# Substitutions in a Minibinder Directed at a Bacterial DUF3144 Protein

A tyrosine on one helix of the target, a bacterial DUF3144 domain-containing protein, marked a site that also took in an N-terminal loop and a largely nonpolar helical patch. The binder was an 82-residue miniprotein. All structures and outcomes described here were computed, and none was verified by experiment.

Target sequence: MVKMTQDSISEDEVDVLYREMIDSFIDRANELSDQNSLENVGMALLFAASRFNAFVVSQHAENIDDYEKDIVKARDFFRSQYEEMLNENLEDYKKVYAKYHQFTRPQ

Starting binder sequence: VRRLTFKDLYELAERVVKRYARRERAAGRGGSIDLADLTEAEFRRLLAEVKDEDEEFDEKQIRAIYAMFKRFQPVFAFFYAR

Backbone model:
């Protein structure tokens, strides 16, 4: 077994660490799904993401007029980003569906 | 040379993007700034400009900062290149 050292993050590790962050959220969603419907958990995740991203947008604005302009652009940006991510993931599950028929947990 | 965290990589890439955007605006190229035009060579030059005097990055770290920029380019574009 190779022992991992705590060296500086390499270029290859950026995608790995981002994936690990995504997986951490999915792990928590799976935990919640033990006592809640998958549909409720999915909607809660969506709300939490929108709340956090709205906070990030608010932190970038310098004044109320800029924030109001930022809201319009942020709405479009985050909607398009979510659409792209959703389409990619729906396509991924489509590709594996024919092999196994059905999944028990998100991957 | 200090160890760079994932957050540090993002913040360093952010510094480069802000510097690039400011330069492009000063040059009078109107409209939105296209981060796809920021080459790796120019990214590296800008990184040397925006780093603190006491910061030194080895090649591994520079590549990681650039990878962060590429991975999150849409986010940087939204906040700094419009």
């Amino acid at each position: 077994m190779v022992k991992m050292t705590q060296d500086s993050i390499s270029e290859d590790e950026v995608d790995v660490l981002y994936r690990e962050m995504i997986d951490s959220f999915i792990d928590r969603a799976n935990e919640l799904s033990d006592q809640n419907s998958l549909e409720n958990v999915g909607m809660a995740l969506l709300f939490a993401a929108s709340r956090f991203n709205a906070f990030v947008v608010s932190q970038h604005a310098e004044n109320i007029d800029d924030y109001e302009k930022d809201i319009v652009k942020a709405r479009d940006f985050f909607r398009s980003q979510y659409e792209e991510m959703l389409n990619e993931n729906l396509e991924d599950y489509k590709k594996v569906y024919a092999k196994y028929h059905q999944f028990t947990r998100p991957q | 040379v200090r160890r760079l965290t994932f957050k540090d990589l993002y913040e360093l890439a952010e510094r480069v993007v802000k510097r690039y955007a400011r330069r492009e605006r000063a040059a009078g190229r109107g409209g939105s700034i296209d981060l796809a035009d920021l080459t790796e060579a120019e990214f590296r030059r800008l990184l040397a400009e925006v780093k603190d005097e006491d910061e030194e990055f080895d090649e591994k770290q520079i590549r990681a900062i650039y990878a962060m920029f590429k991975r999150f380019q849409p986010v940087f574009a939204f906040f700094y290149a419009r």

Each variant was built on the current lead, the best design to that point, and compared with it. Residues belong to the binder unless assigned to the target.

## 1. R3G/R71L

Loop residue Arg3 rested against target Asp7, while Arg71 in helix 3 formed a salt bridge with target Asp15 and lay against target Tyr18. The calculation favored R3G/R71L, which became the current lead. Gly3 only grazed target Thr5 and Ser8, and Leu71 kept the tyrosine contact. The salt bridge thus appeared dispensable, though either substitution could have supplied the gain.

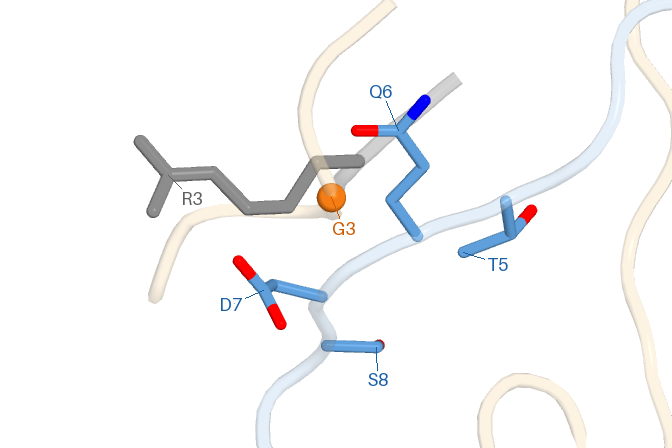
R3G beside target Thr5, Gln6, Asp7 and Ser8, with the old residue gray, the new one orange and the target blue. Throughout, dashed lines are the polar contacts of just the one model drawn; the text follows the consensus of the predictions, so the two can differ.

## 2. A64N/M68V

In helix 3, Ala64 sat against target Ser10 and Met68 brushed target Val14. A64N/M68V was far inferior by the score. Both new residues met target Val14, and Asn64 hydrogen-bonded to target Glu13, but the binder shifted, costing Phe6, Leu9 and Lys60 established contacts. Asparagine may have been too large for the alanine's space.

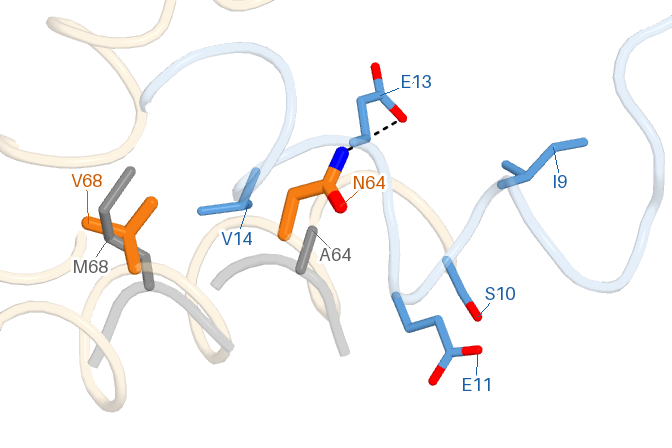
A64N/M68V with target Ser10, Glu13 and Val14.

## 3. F6Q/A64I

Phe6 in helix 1 nestled among target Val14, Leu17, Tyr18 and Met21, and Ala64 adjoined target Ser10. F6Q/A64I was strongly disfavored by the calculation, and the binder could not be placed reliably. Lost aromatic packing, crowding at position 64, or both could have been responsible.

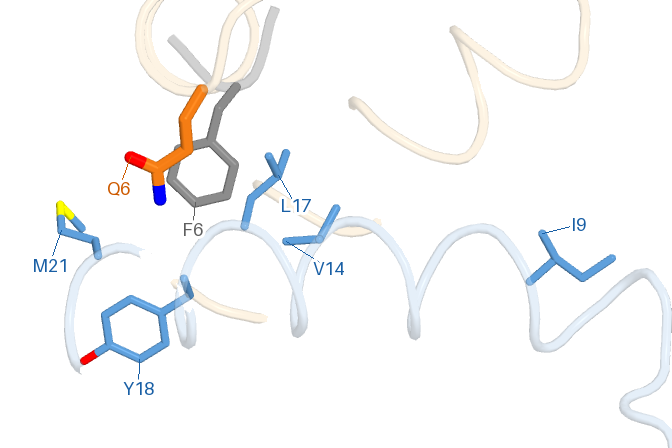
F6Q among target Val14, Leu17, Tyr18 and Met21.

## 4. G31S/K51E

Gly31 and Lys51 occupied loops with no persistent target contact. By the score, G31S/K51E was comparable to the current lead and was not retained. Neither new residue engaged the target, which probably explained why even a charge reversal mattered little.

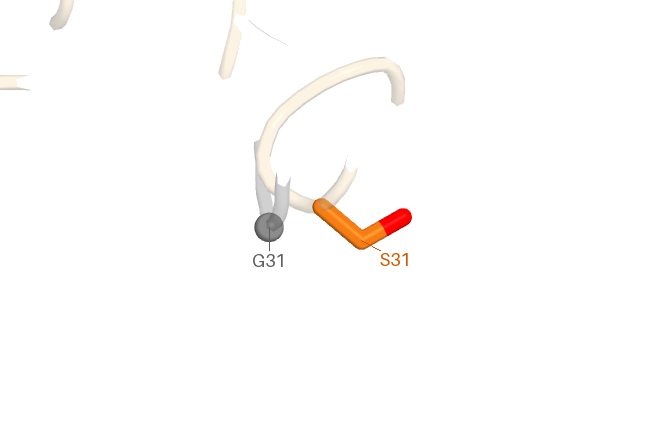
G31S, with no target residue near enough to be drawn.

## 5. F6R/F78Q

F6R/F78Q replaced two rings: Phe6, beside target Tyr18 and its nonpolar neighbors, and Phe78 in helix 3, against target Lys73, Ala74 and Phe77. The variant proved greatly inferior by the score. No dependable arrangement emerged, plausibly because polar side chains suited these hydrophobic surfaces poorly.

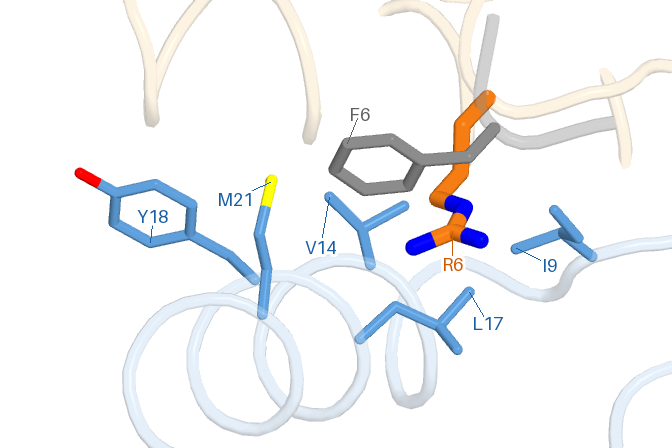
F6R with target Ile9, Val14, Leu17, Tyr18 and Met21.

## 6. T5I/Q61Y

Loop residue Thr5 and helix 3 residue Gln61 made glancing contact with target Ile9 and Ser8, respectively. The calculation disfavored T5I/Q61Y. Both new side chains leaned on target Ile9, but the binder moved and Ala64 left target Ser10. The added packing apparently competed with the existing fit.

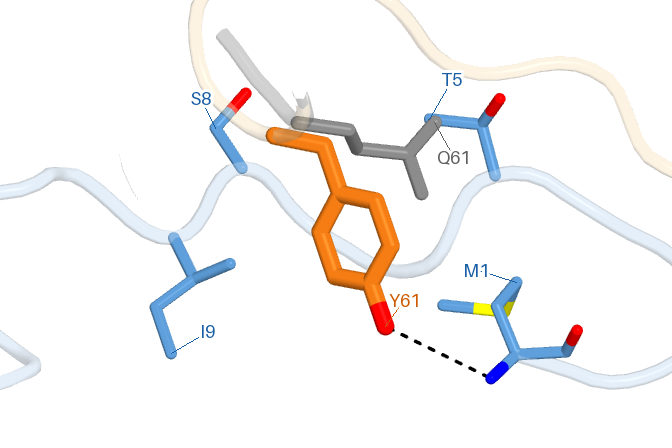
Q61Y near target Thr5, Ser8 and Ile9.

## 7. V1S/Q61E

The N-terminal Val1 skimmed target Lys3 and Met4, while Gln61 just reached target Ser8. V1S/Q61E was superior by the score and became the current lead. Ser1 grazed target Gln6, and Glu61 hydrogen-bonded to target Ser8. Backbone hydrogen bonds also appeared, linking Gly3 to target Gln6 and Leu4 to target Ser8 and Ile9. A good acceptor for the serine hydroxyl may have helped align the two loops, although Ser1 could have contributed.

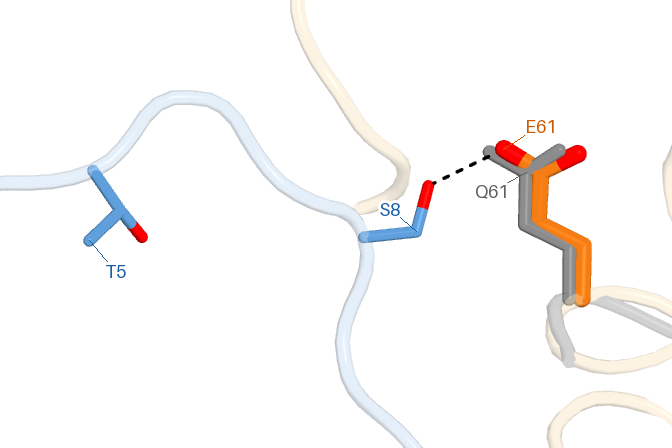
Q61E with target Thr5 and Ser8.

## 8. F78I/F79M

Late in helix 3, Phe78 covered target Lys73, Ala74 and Phe77, and Phe79 covered target Val56, Val57 and His60. F78I/F79M was heavily disfavored by the calculation, leaving the binder's placement uncertain. Since both replacements were nonpolar, this patch seemed to require the size or flatness of at least one ring.

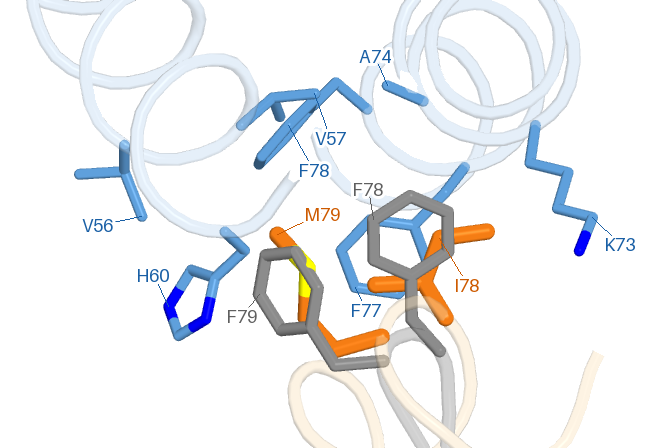
F78I/F79M with target Val56, Val57, His60, Lys73 and Phe77.

## 9. L9R/L71Y

Leu9 in helix 1 contacted target Ile9, and Leu71 contacted target Tyr18. The score rated L9R/L71Y far inferior, and no trustworthy complex was obtained. A charge facing isoleucine was a likely liability, though the bulkier tyrosine might also have fitted badly.

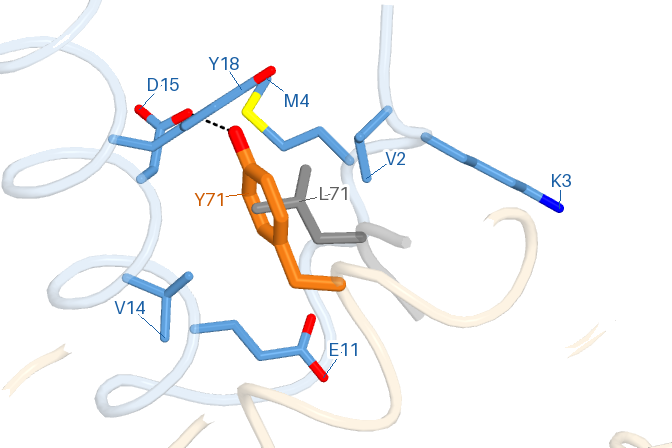
L71Y near target Val14, Asp15 and Tyr18.

## 10. L4R/E61K

The Leu4 backbone was hydrogen-bonded to target Ser8 and Ile9, and Glu61 to the same serine. L4R/E61K was disfavored by the calculation. Arg4 made no lasting contact, Lys61 scarcely reached the serine, and Gly3 lost its bond to target Gln6. A new salt bridge from Arg2 to target Glu20 seemingly could not offset the unpaired loops.

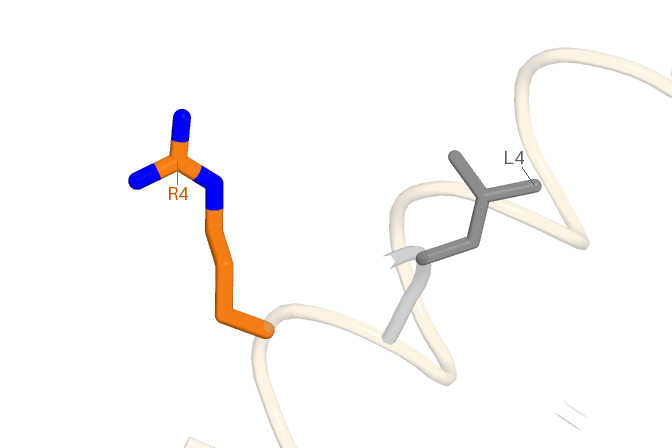
L4R, with the old binder overlaid on the new pose and no target residue near enough to be drawn.

## 11. T5I/K60Y

Thr5 lightly touched target Ile9, while Lys60 in helix 3 hydrogen-bonded to the backbone of target Ser8 and lay along target Ser10. T5I/K60Y came out inferior by the score. Ile5 added no packing, Tyr60 merely brushed target Glu11, and both the Gly3 backbone bond and Arg82's salt bridge to target Asp70 disappeared. The flexible lysine had probably helped secure the target loop.

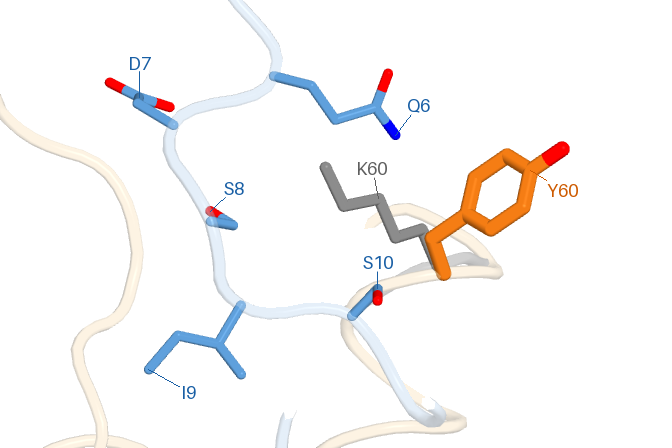
K60Y beside target residues Gln6 through Ser10.

## 12. L4W/K60H

L4W/K60H altered two residues that hydrogen-bonded to target Ser8, one of which, Leu4, also paired with target Ile9. The calculation disfavored this variant. Trp4 preserved the backbone bonds and rested on the serine, whereas His60 only grazed target Glu11. Together with variant 11, this implicated the loss of lysine, although that change was never isolated.

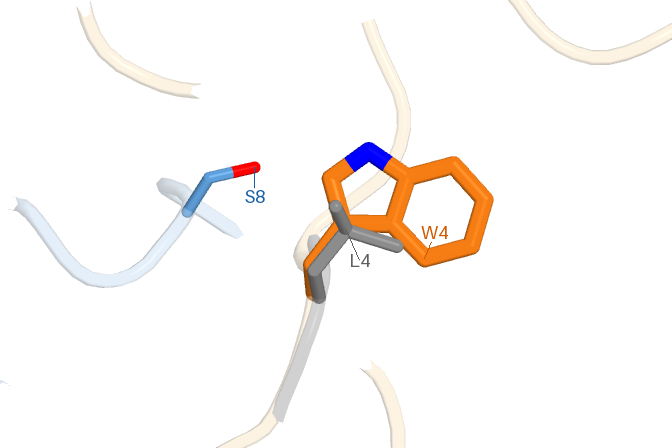
L4W next to target Ser8.

## 13. E61F/F78V

Glu61 held target Ser8, and Phe78 spanned target Lys73, Ala74 and Phe77. By the score, E61F/F78V was far inferior. Phe61 only skimmed target Ile9, the backbone bonds of Gly3 and Leu4 vanished, and Val78 reached target Phe77 alone. Damage to two separate parts of the interface probably accounted for the large decline.

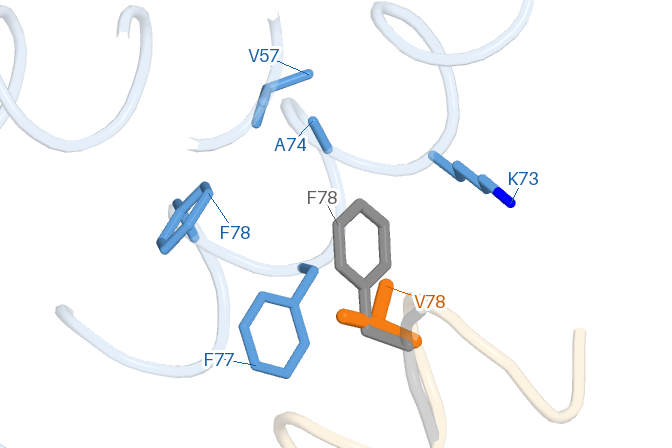
F78V with target Lys73, Ala74 and Phe77.

## 14. L9V/R82Q

Leu9 lay against target Ile9, and the C-terminal Arg82 formed a salt bridge with target Asp70 while sitting near the like charge of target Lys73. Favored by the calculation, L9V/R82Q became the current lead. Val9 kept the isoleucine contact and Gln82 just touched the lysine. Phe6 exchanged target Met21 for target Ile9, and Met68 replaced Ala67 against target Val14. Relief of repulsion or repacking around the smaller valine could explain the gain.

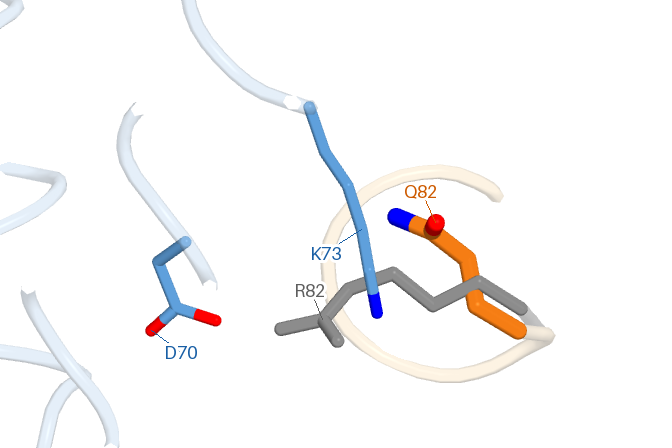
R82Q with target Asp70 and Lys73.

## 15. R2T/L4K

Loop residue Arg2 brushed target Gln6, while Leu4 rested on target Ser8 and made its backbone bonds. R2T/L4K was roughly equivalent by the score and was not adopted. Thr2 remained peripheral and Lys4 kept both bonds, suggesting that position 4 acted mainly through its backbone and that E61K was the likelier liability in variant 10.

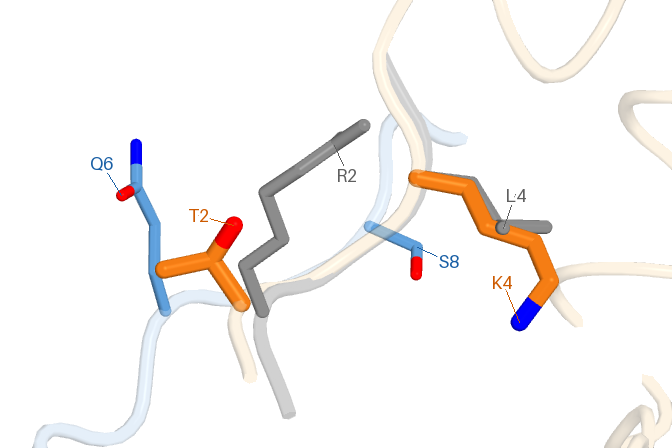
R2T/L4K beside target Gln6 and Ser8.

## 16. R2N/E61N

Arg2 again had only slight contact with target Gln6, and Glu61 hydrogen-bonded to target Ser8. The calculation was essentially indifferent to R2N/E61N, so the current lead stood. Asn2 still grazed the glutamine and Asn61 preserved the serine bond, implying that hydrogen bonding mattered more than negative charge.

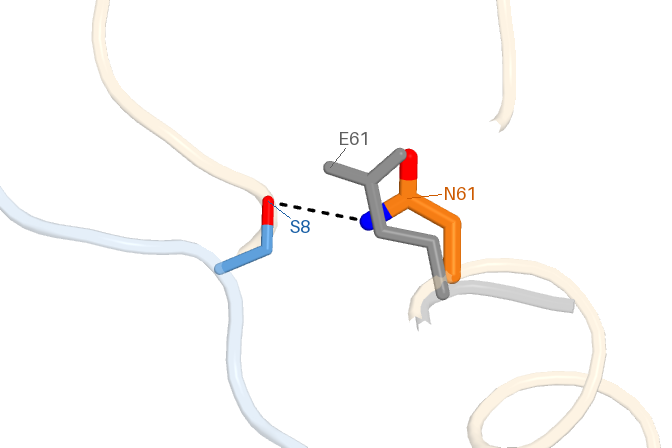
E61N with target Ser8.

## The resulting design and the preferences of the site

The best design overall was variant 14, which carried V1S/R3G/L9V/Q61E/R71L/R82Q. It was far superior to the starting binder by the score, and its interface was predicted with confidence.

Final binder sequence: SRGLTFKDVYELAERVVKRYARRERAAGRGGSIDLADLTEAEFRRLLAEVKDEDEEFDEKEIRAIYAMFKLFQPVFAFFYAQ

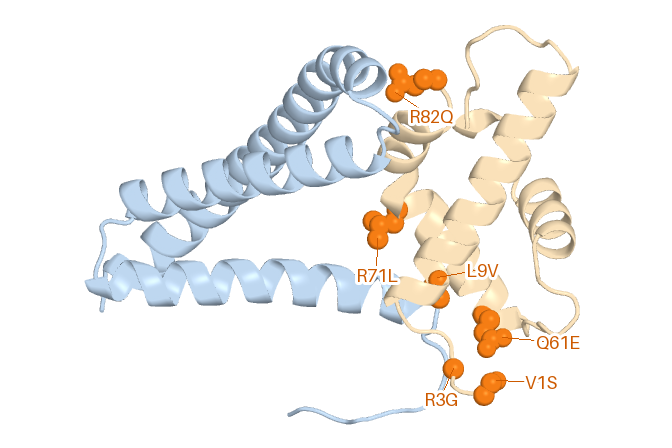
The final complex, with the target pale blue, the binder pale orange and side chains that differ from the start as orange spheres.

Because substitutions came in pairs, preferences at single positions remained inferences. On the target helices, the predictions favored nonpolar packing: Phe6 against target Val14, Leu17 and Tyr18, Leu71 and the untested Phe72 on that same tyrosine, and aromatic rings at 78 and 79 against target Phe77 and His60. Along the target loop, they favored backbone pairing through positions 3 and 4, a compact hydrophobic residue at 9, lysine at 60, glutamate or asparagine at 61, and a small residue at 64. Salt bridges from positions 71 and 82 appeared unnecessary. The predictions argued against replacing the phenylalanines with polar or aliphatic residues, placing a charge at 9, enlarging 64, or giving up the hydrogen bonds at 60 and 61 for aromatic bulk.